A methionine on a helix of the target, the Thoeris protein ThsB TIR-like domain-containing protein from Pseudomonadota, lies amid the site, with several side chains of a 66-residue minibinder gathered around it. All structures and outcomes here are computed rather than measured, so real binding may differ.

Target sequence: MAYRNGNYTAFYVAEPFNPSALGAHATKDFQYYNTLRMWKGADVAFPFVDSHDKTYSVRDGSDWEFTLKPRLRERLRSSKNIVLILSSITANSRALREEVDYGINDQGLPVIVIYPEYSTKESLLVNGSLKQEVKNLWDNLPVFRDSMDKVPTLHVPMNKELIKTSLQDSDFMVGSKKAPGIFRYNP

Starting binder: GSSSSEEILEMLKDMAEDFPDFKDIVESAAGSDDDEEDMYYILQIMYNFKNGFLNPEEARKLLKKL

Folding the sequences together gives this model.
């Protein structure tokens, strides 16, 4: 009986990735993924189970068809949801397209969407609904925009306590997920 | 000549000037001169602390694990 335990973090990385050139080749989305890792590293009770453990360097020039694509698919098959980091600098990379398409359309994974440019649940909302400027970010990743109605999606700011709550919520885990819809935390 | 590791170390020294309570722990964590990824990770810890995503206890705990 396969146990799906991982949180698969999907985030944009410019290629080639070079960690020594903090402003030239590193993306802010990679920095936000590192924030999740640091919260877990500082607190074992933080409920992030990182599906990328030890091998995110695979994105630095390995063969797509024979190495990268099979590996990301294998990780998605052992994950309980996607954690999508979506910001104004997120680009429609080949890896992101595959992660979202395979994760949603083949694997039925719920998505927790983190918006790093927003720090409070109220900052995402107008009149109880997501702001148009938040929804405009979906256009950075058309496969997500076009597929998100097939799974429950939970939309959260870059806020440690709300992300902790979201990672513990069985409604956004594949084995116990809600019906499809756009969800967020209310004020 | 400077290298990527040398550049990161200089950035860490500059940040330690701004946060003197962290100087010794940052220098201890950066003792592995050849591991650019570890030095980059130390720099990311200090940026997350500076930007308010980590509190002092979280930052110290992460630095001690290195």
């Amino acid at each position: 009986m396969a146990y799906r335990n991982g949180n698969y973090t999907a985030f944009y990385v410019a290629e080639p990735f070079n960690p020594s050139a903090l402003g030239a080749h590193a993306t802010k989305d990679f920095q936000y993924y590192n924030t999740l890792r640091m919260w877990k590293g500082a607190d074992v009770a933080f409920p992030f189970v990182d599906s990328h453990d030890k091998t995110y360097s695979v994105r630095d020039g390995s063969d797509w068809e024979f190495t990268l694509k099979p590996r990301l698919r294998e990780r998605l098959r052992s994950s309980k949801n996607i954690v999508l980091i979506l910001s104004s600098i997120t680009a429609n990379s080949r890896a992101l397209r595959e992660e979202v398409d395979y994760g949603i359309n083949d694997q039925g994974l719920p998505v927790i969407v983190i918006y790093p440019e927003y720090s409070t649940k109220e900052s995402l909302l107008v009149n109880g609904s997501l702001k148009q400027e938040v929804k405009n970010l979906w256009d950075n990743l058309p496969v997500f925009r076009d597929s998100m109605d097939k799974v429950p999606t939970l939309h959260v700011p870059m806020n440690k306590e709300l992300i902790k709550t979201s990672l513990q919520d069985s409604d956004f885990m594949v084995g116990s997920k809600k019906a499809p819809g756009i969800f967020r935390y209310n004020p | 000549g400077s290298s990527s590791s040398e550049e990161i170390l200089e950035m860490l020294k500059d940040m330690a000037e701004d946060f003197p309570d962290f100087k010794d722990i940052v220098e201890s964590a950066a003792g592995s001169d050849d591991d650019e990824e570890d030095m980059y990770y130390i720099l990311q810890i200090m940026y997350n602390f500076k930007n308010g995503f980590l509190n002092p206890e979280e930052a110290r705990k992460l630095l001690k694990k290195l």

The starting binder is the first running best. One candidate makes the replacement Tyr40Phe in the binder's third helix, where the tyrosine rests against target Pro19, Leu22 and Phe30. The prediction is essentially unchanged, and the tyrosine stays. Phenylalanine keeps Leu22 and Phe30 but loses Pro19, suggesting that the hydroxyl adds little.

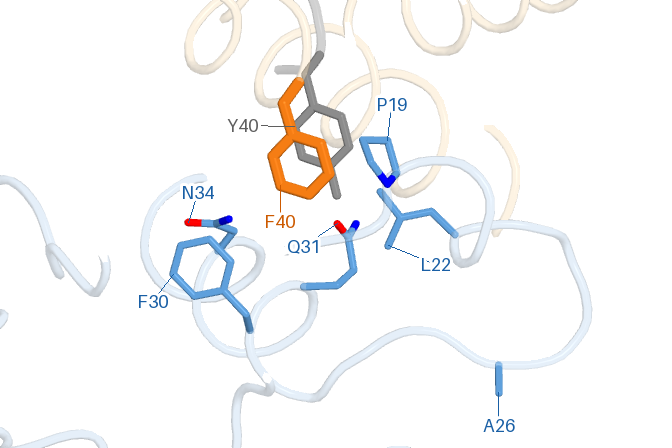
Tyr40Phe near target Pro19, Leu22 and Phe30, with the old side chain gray, the new one orange and target residues blue. In every panel, a dashed line is a polar contact in that particular model; the text follows the consensus of the predictions, so the two can differ.

Next come Glu7His, Gln44His, Asn48Phe and Phe53Val. Glu7 has no steady contact, Gln44 touches target Gln31, and Asn48 hydrogen-bonds to Thr35 and touches Met38. Phe53, in a binder loop, lies against target Tyr32, Thr35 and Met158, with a backbone hydrogen bond to Trp39. This candidate is predicted to bind far worse and is dropped. It cannot be placed reliably on the target; crowding at 48 or lost bulk at 53 could contribute.

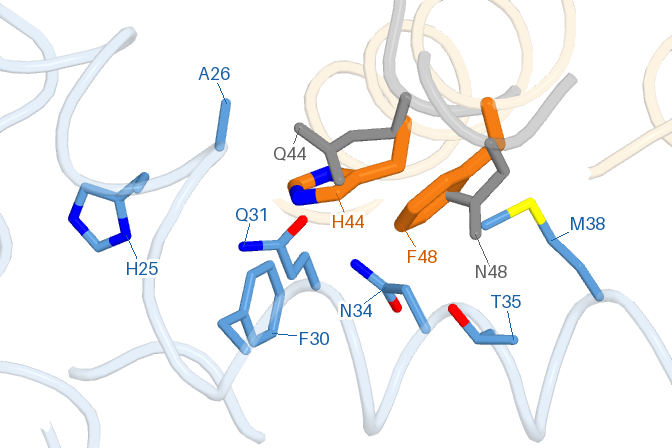
Gln44His and Asn48Phe near target Gln31, Thr35 and Met38.

Ser4Met, Tyr41Leu, Phe53Ser and Leu54Trp alter the same loop along with Ser4, which touches target Ser20. Tyr41 and Leu54 both lean on target Met38. The set is computed to be strongly unfavorable and is discarded. No dependable binding arrangement emerges, perhaps because serine removes nonpolar surface while tryptophan needs extra room.

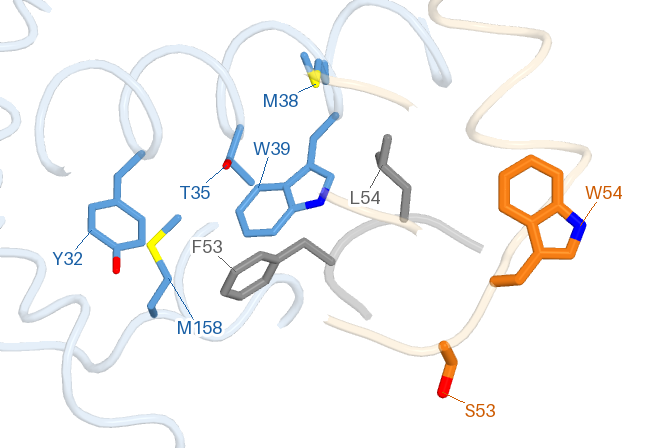
Phe53Ser and Leu54Trp, overlaid on the earlier design's pose, near target Tyr32, Met38 and Trp39.

Another candidate combines Glu7Gln, Tyr41Phe, Gln44Glu and Ile45Leu. Glu7 is free of the target, Gln44 touches Gln31, and Tyr41 and Ile45 meet Met38. The modelled interface deteriorates, so none is kept. Phe41 and Leu45 still reach Met38, Gln7 stays free, and Glu44 hydrogen-bonds to target Asn34. Binder Tyr40 gains target Ser20 but loses Phe30, and binder Lys61 loses its hydrogen bond to Ala42, hinting at a less suitable seating.

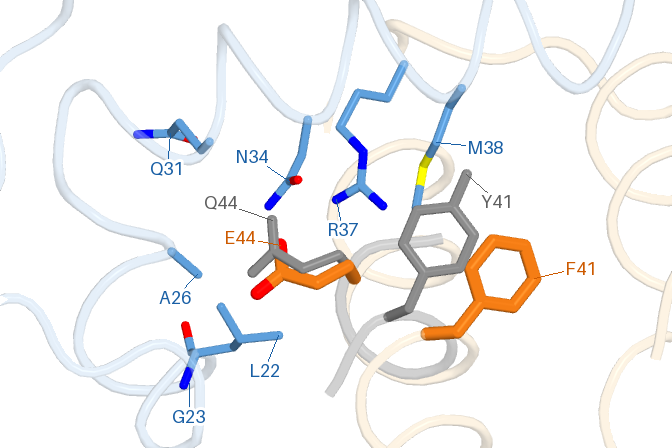
Gln44Glu and Tyr41Phe near target Gln31, Asn34 and Met38.

Glu36Asn, Tyr40Ala, Tyr41Trp and Ile45Asn all fall in the third helix. Glu36 hydrogen-bonds to target Ser20, Tyr40 covers Pro19, Leu22 and Phe30, and the other two flank Met38. The result is a much poorer predicted binder, also dropped. Its placement is uncertain, plausibly because nonpolar cover is stripped from both patches.

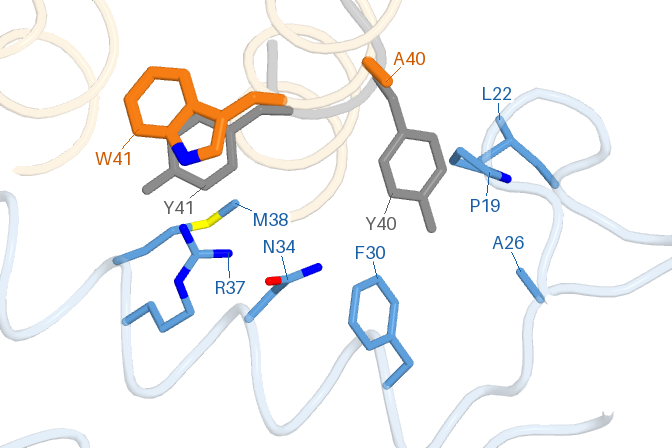
Tyr40Ala and Tyr41Trp, overlaid on the earlier design's pose, near target Leu22, Phe30 and Met38.

The following candidate carries Ile8Thr, Phe53Tyr, Glu58Pro and Leu62Ala. Ile8 touches target Ser20, and Phe53 sits by Tyr32, Thr35 and Met158. In the fourth helix, Glu58 touches target Ala42 and forms a salt bridge with Lys160, while Leu62 covers Met38, Gly41 and Ala42. It comes out far behind in the prediction and is left aside. With no trustworthy complex, the cause is open, though proline can disturb a helix and alanine covers little.

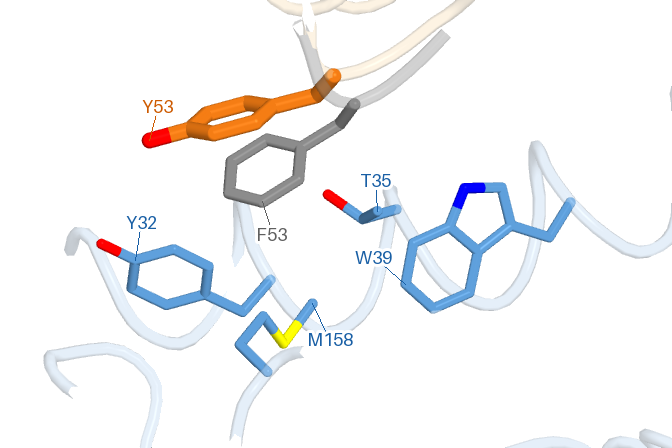
Phe53Tyr, overlaid on the earlier design's pose, near target Tyr32, Thr35, Trp39 and Met158.

Phe53Asn alone puts an amide in place of the ring beside target Tyr32, Thr35 and Met158. The modelled interface deteriorates sharply, and the replacement is rejected. The binder no longer finds a reliable position, probably because a small amide is a poor partner for this largely nonpolar pocket.

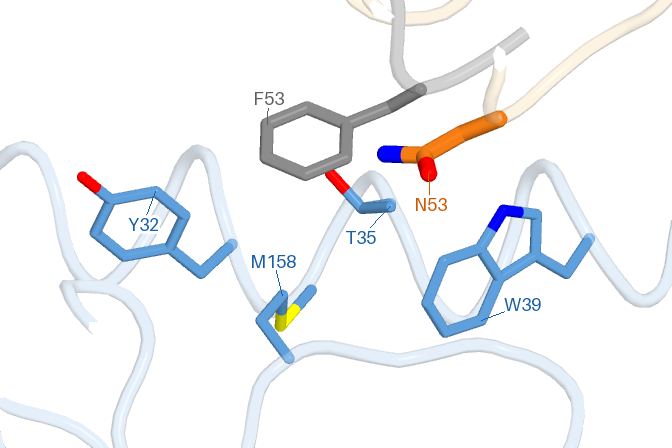
Phe53Asn near target Tyr32, Thr35, Trp39 and Met158.

Ile45Tyr enlarges a side chain that touches target Met38. This candidate is predicted to bind worse and is not kept. Tyrosine still meets Met38, but binder Tyr41 no longer does, and binder Glu36 loses its packing against Ser20. The ring may be too bulky to share the space.

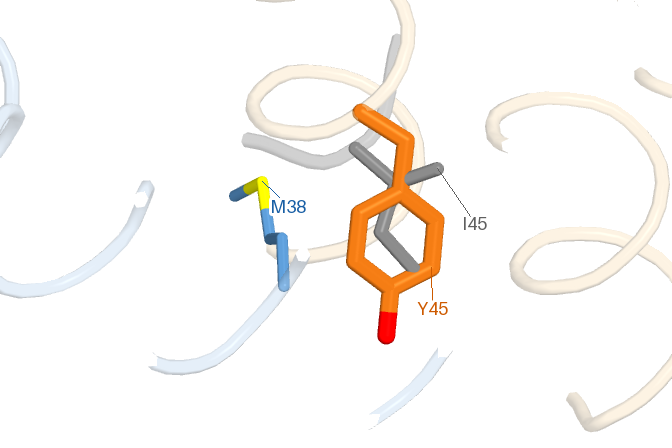
Ile45Tyr beside target Met38.

Ile45Val shortens that same side chain against target Met38. The prediction comes out about level, and isoleucine stays. Valine holds the contact, so a compact branched residue seems sufficient. Tyr41 again loses Met38, so that loss alone is unlikely to explain the result with tyrosine at 45.

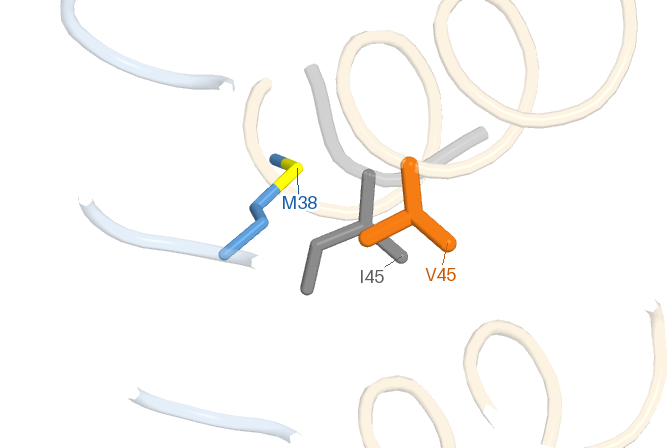
Ile45Val beside target Met38.

Phe53Leu swaps the ring next to target Tyr32, Thr35 and Met158 for an aliphatic branch. It is computed to be favorable and becomes the running best. Leucine keeps Thr35 and the backbone hydrogen bond, and now nestles against Trp39, though Tyr32 and Met158 drop away. Its shape probably suits the pocket better than a flat ring does.

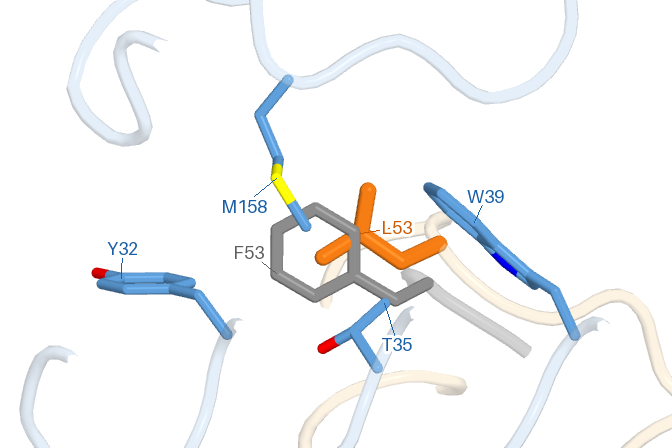
Phe53Leu near target Tyr32, Thr35, Trp39 and Met158.

On that design come Ser4Ala, Glu37Asp, Tyr47Asn and Leu53Thr. Ser4 and Glu37 have no steady contacts here, Tyr47 grazes target Gln31, and Leu53 touches Thr35 and Trp39. Predicted binding is about the same, and the running best stands. Ala4 touches target Ser20, Asp37 hydrogen-bonds to His25 and pairs with Arg59, and Asn47 is free. Thr53 holds Trp39 but loses Thr35, so gains elsewhere may offset a smaller residue in the pocket.

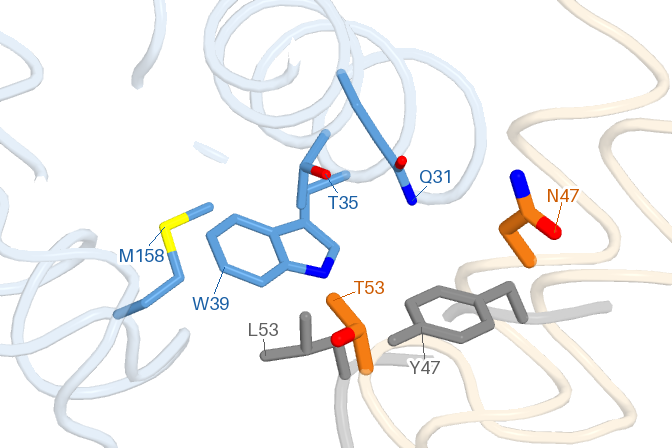
Leu53Thr and Tyr47Asn near target Gln31, Thr35 and Trp39.

Asn48Ser trims a residue that hydrogen-bonds to target Thr35 and touches Met38. The modelled interface improves, and serine is carried forward. It keeps the hydrogen bond and gives up Met38, while binder Leu53 gains Tyr32. A smaller polar group may let the neighboring loop settle closer.

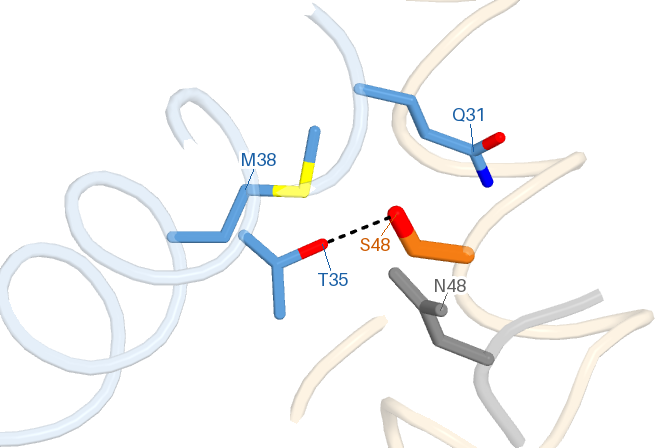
Asn48Ser near target Gln31, Thr35 and Met38.

Ser4Leu, Asn51Glu, Lys64Arg and Lys65Gln arrive together. Ser4 only brushes target Ser20, as Asn51 does Gln31; Lys64 has no steady partner, and Lys65 hydrogen-bonds to the Gly41 backbone. This candidate comes out ahead in the prediction, and all four join the running best. Glu51 forms a salt bridge with target Lys28 and hydrogen bonds to Gln31 and Tyr32. Leu4 reaches Pro19, Gln65 retains the Gly41 bond, and Arg64 stays free. The longer, charged Glu51 is a plausible contributor, but its effect is not isolated.

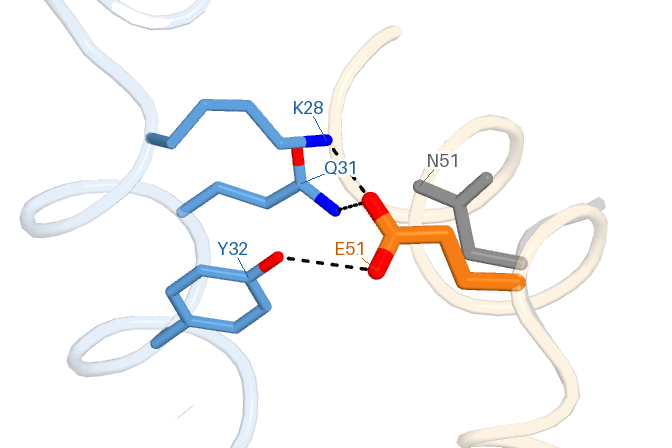
Asn51Glu near target Lys28, Gln31 and Tyr32.

Leu62Gln makes a polar residue of the leucine covering target Met38, Gly41 and Ala42. It is predicted to bind much worse, and leucine stays. The complex cannot be modelled with confidence, likely because an amide is poorly satisfied against this mostly nonpolar surface.

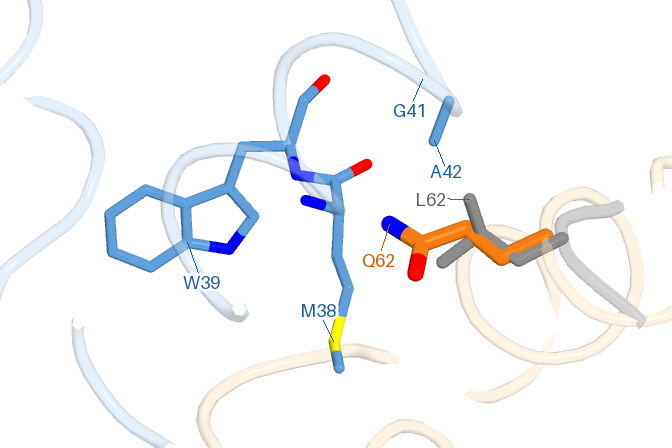
Leu62Gln, overlaid on the earlier design's pose, near target Met38, Gly41 and Ala42.

Leu53Ala cuts back a side chain that by now touches target Tyr32, Thr35, Trp39 and Met158. The replacement is computed to be highly unfavorable and is not kept. Only the backbone hydrogen bond to Trp39 survives there, and binder Glu51 loses its bonds to Gln31 and Tyr32. Filling the pocket apparently steadies the neighboring contacts too.

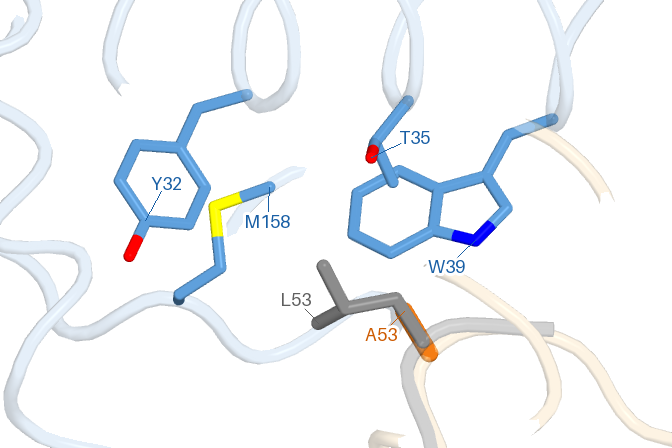
Leu53Ala near target Tyr32, Thr35, Trp39 and Met158.

Glu37Val, Tyr40Glu, Gln44Ser and Leu53Met make up another candidate. In the running best, Glu37 engages target Ser57 and Arg59, Tyr40 covers Phe17, Leu22 and Phe30, Gln44 meets Phe30 and Asn34, and Leu53 fills its pocket. This is a far poorer predicted binder and is dropped. Val37 and Glu40 have no steady contacts, and Ser44 bonds to Gln31 instead. Met53 keeps the backbone bond but loses packing against Trp39, and Glu51 loses its hydrogen bonds. These losses probably add up, though their shares are unknown.

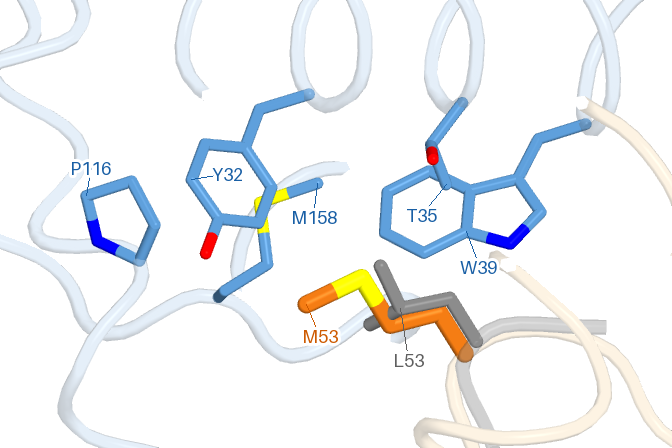
Leu53Met near target Tyr32, Thr35, Trp39 and Met158.

The overall best carries Ser4Leu, Asn48Ser, Asn51Glu, Phe53Leu, Lys64Arg and Lys65Gln. It is predicted to bind far better than the start, with a confidently modelled interface.

Final binder: GSSLSEEILEMLKDMAEDFPDFKDIVESAAGSDDDEEDMYYILQIMYSFKEGLLNPEEARKLLRQL

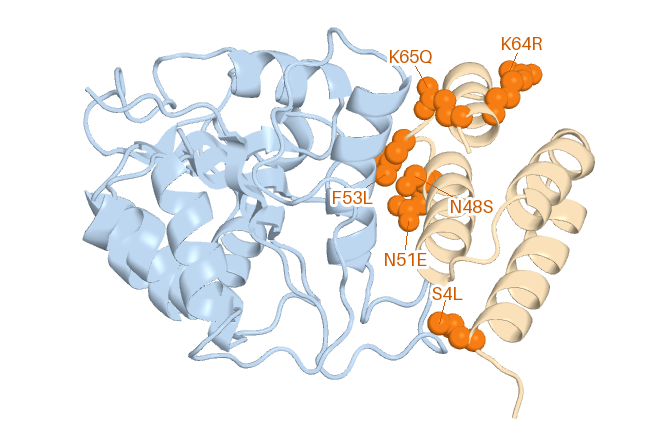
The whole final complex, with the target pale blue, the binder pale orange and side chains that differ from the start as orange spheres.

The predictions favor nonpolar cover around target Met38 from binder positions 41, 45, 54 and 62, with isoleucine or valine at 45 and leucine at 62. They favor leucine at 53, in the pocket by target Trp39, and serine at 48, facing Thr35. Either tyrosine or phenylalanine at 40 suits target Leu22 and Phe30. Around this core, the best model pairs binder Glu37, Glu51 and Glu58 with target Arg59, Lys28 and Lys160, although none of these pairs is tested alone. The clearest things to avoid, by the predictions, are alanine or asparagine at 53, glutamine at 62 and a bulky tyrosine at 45.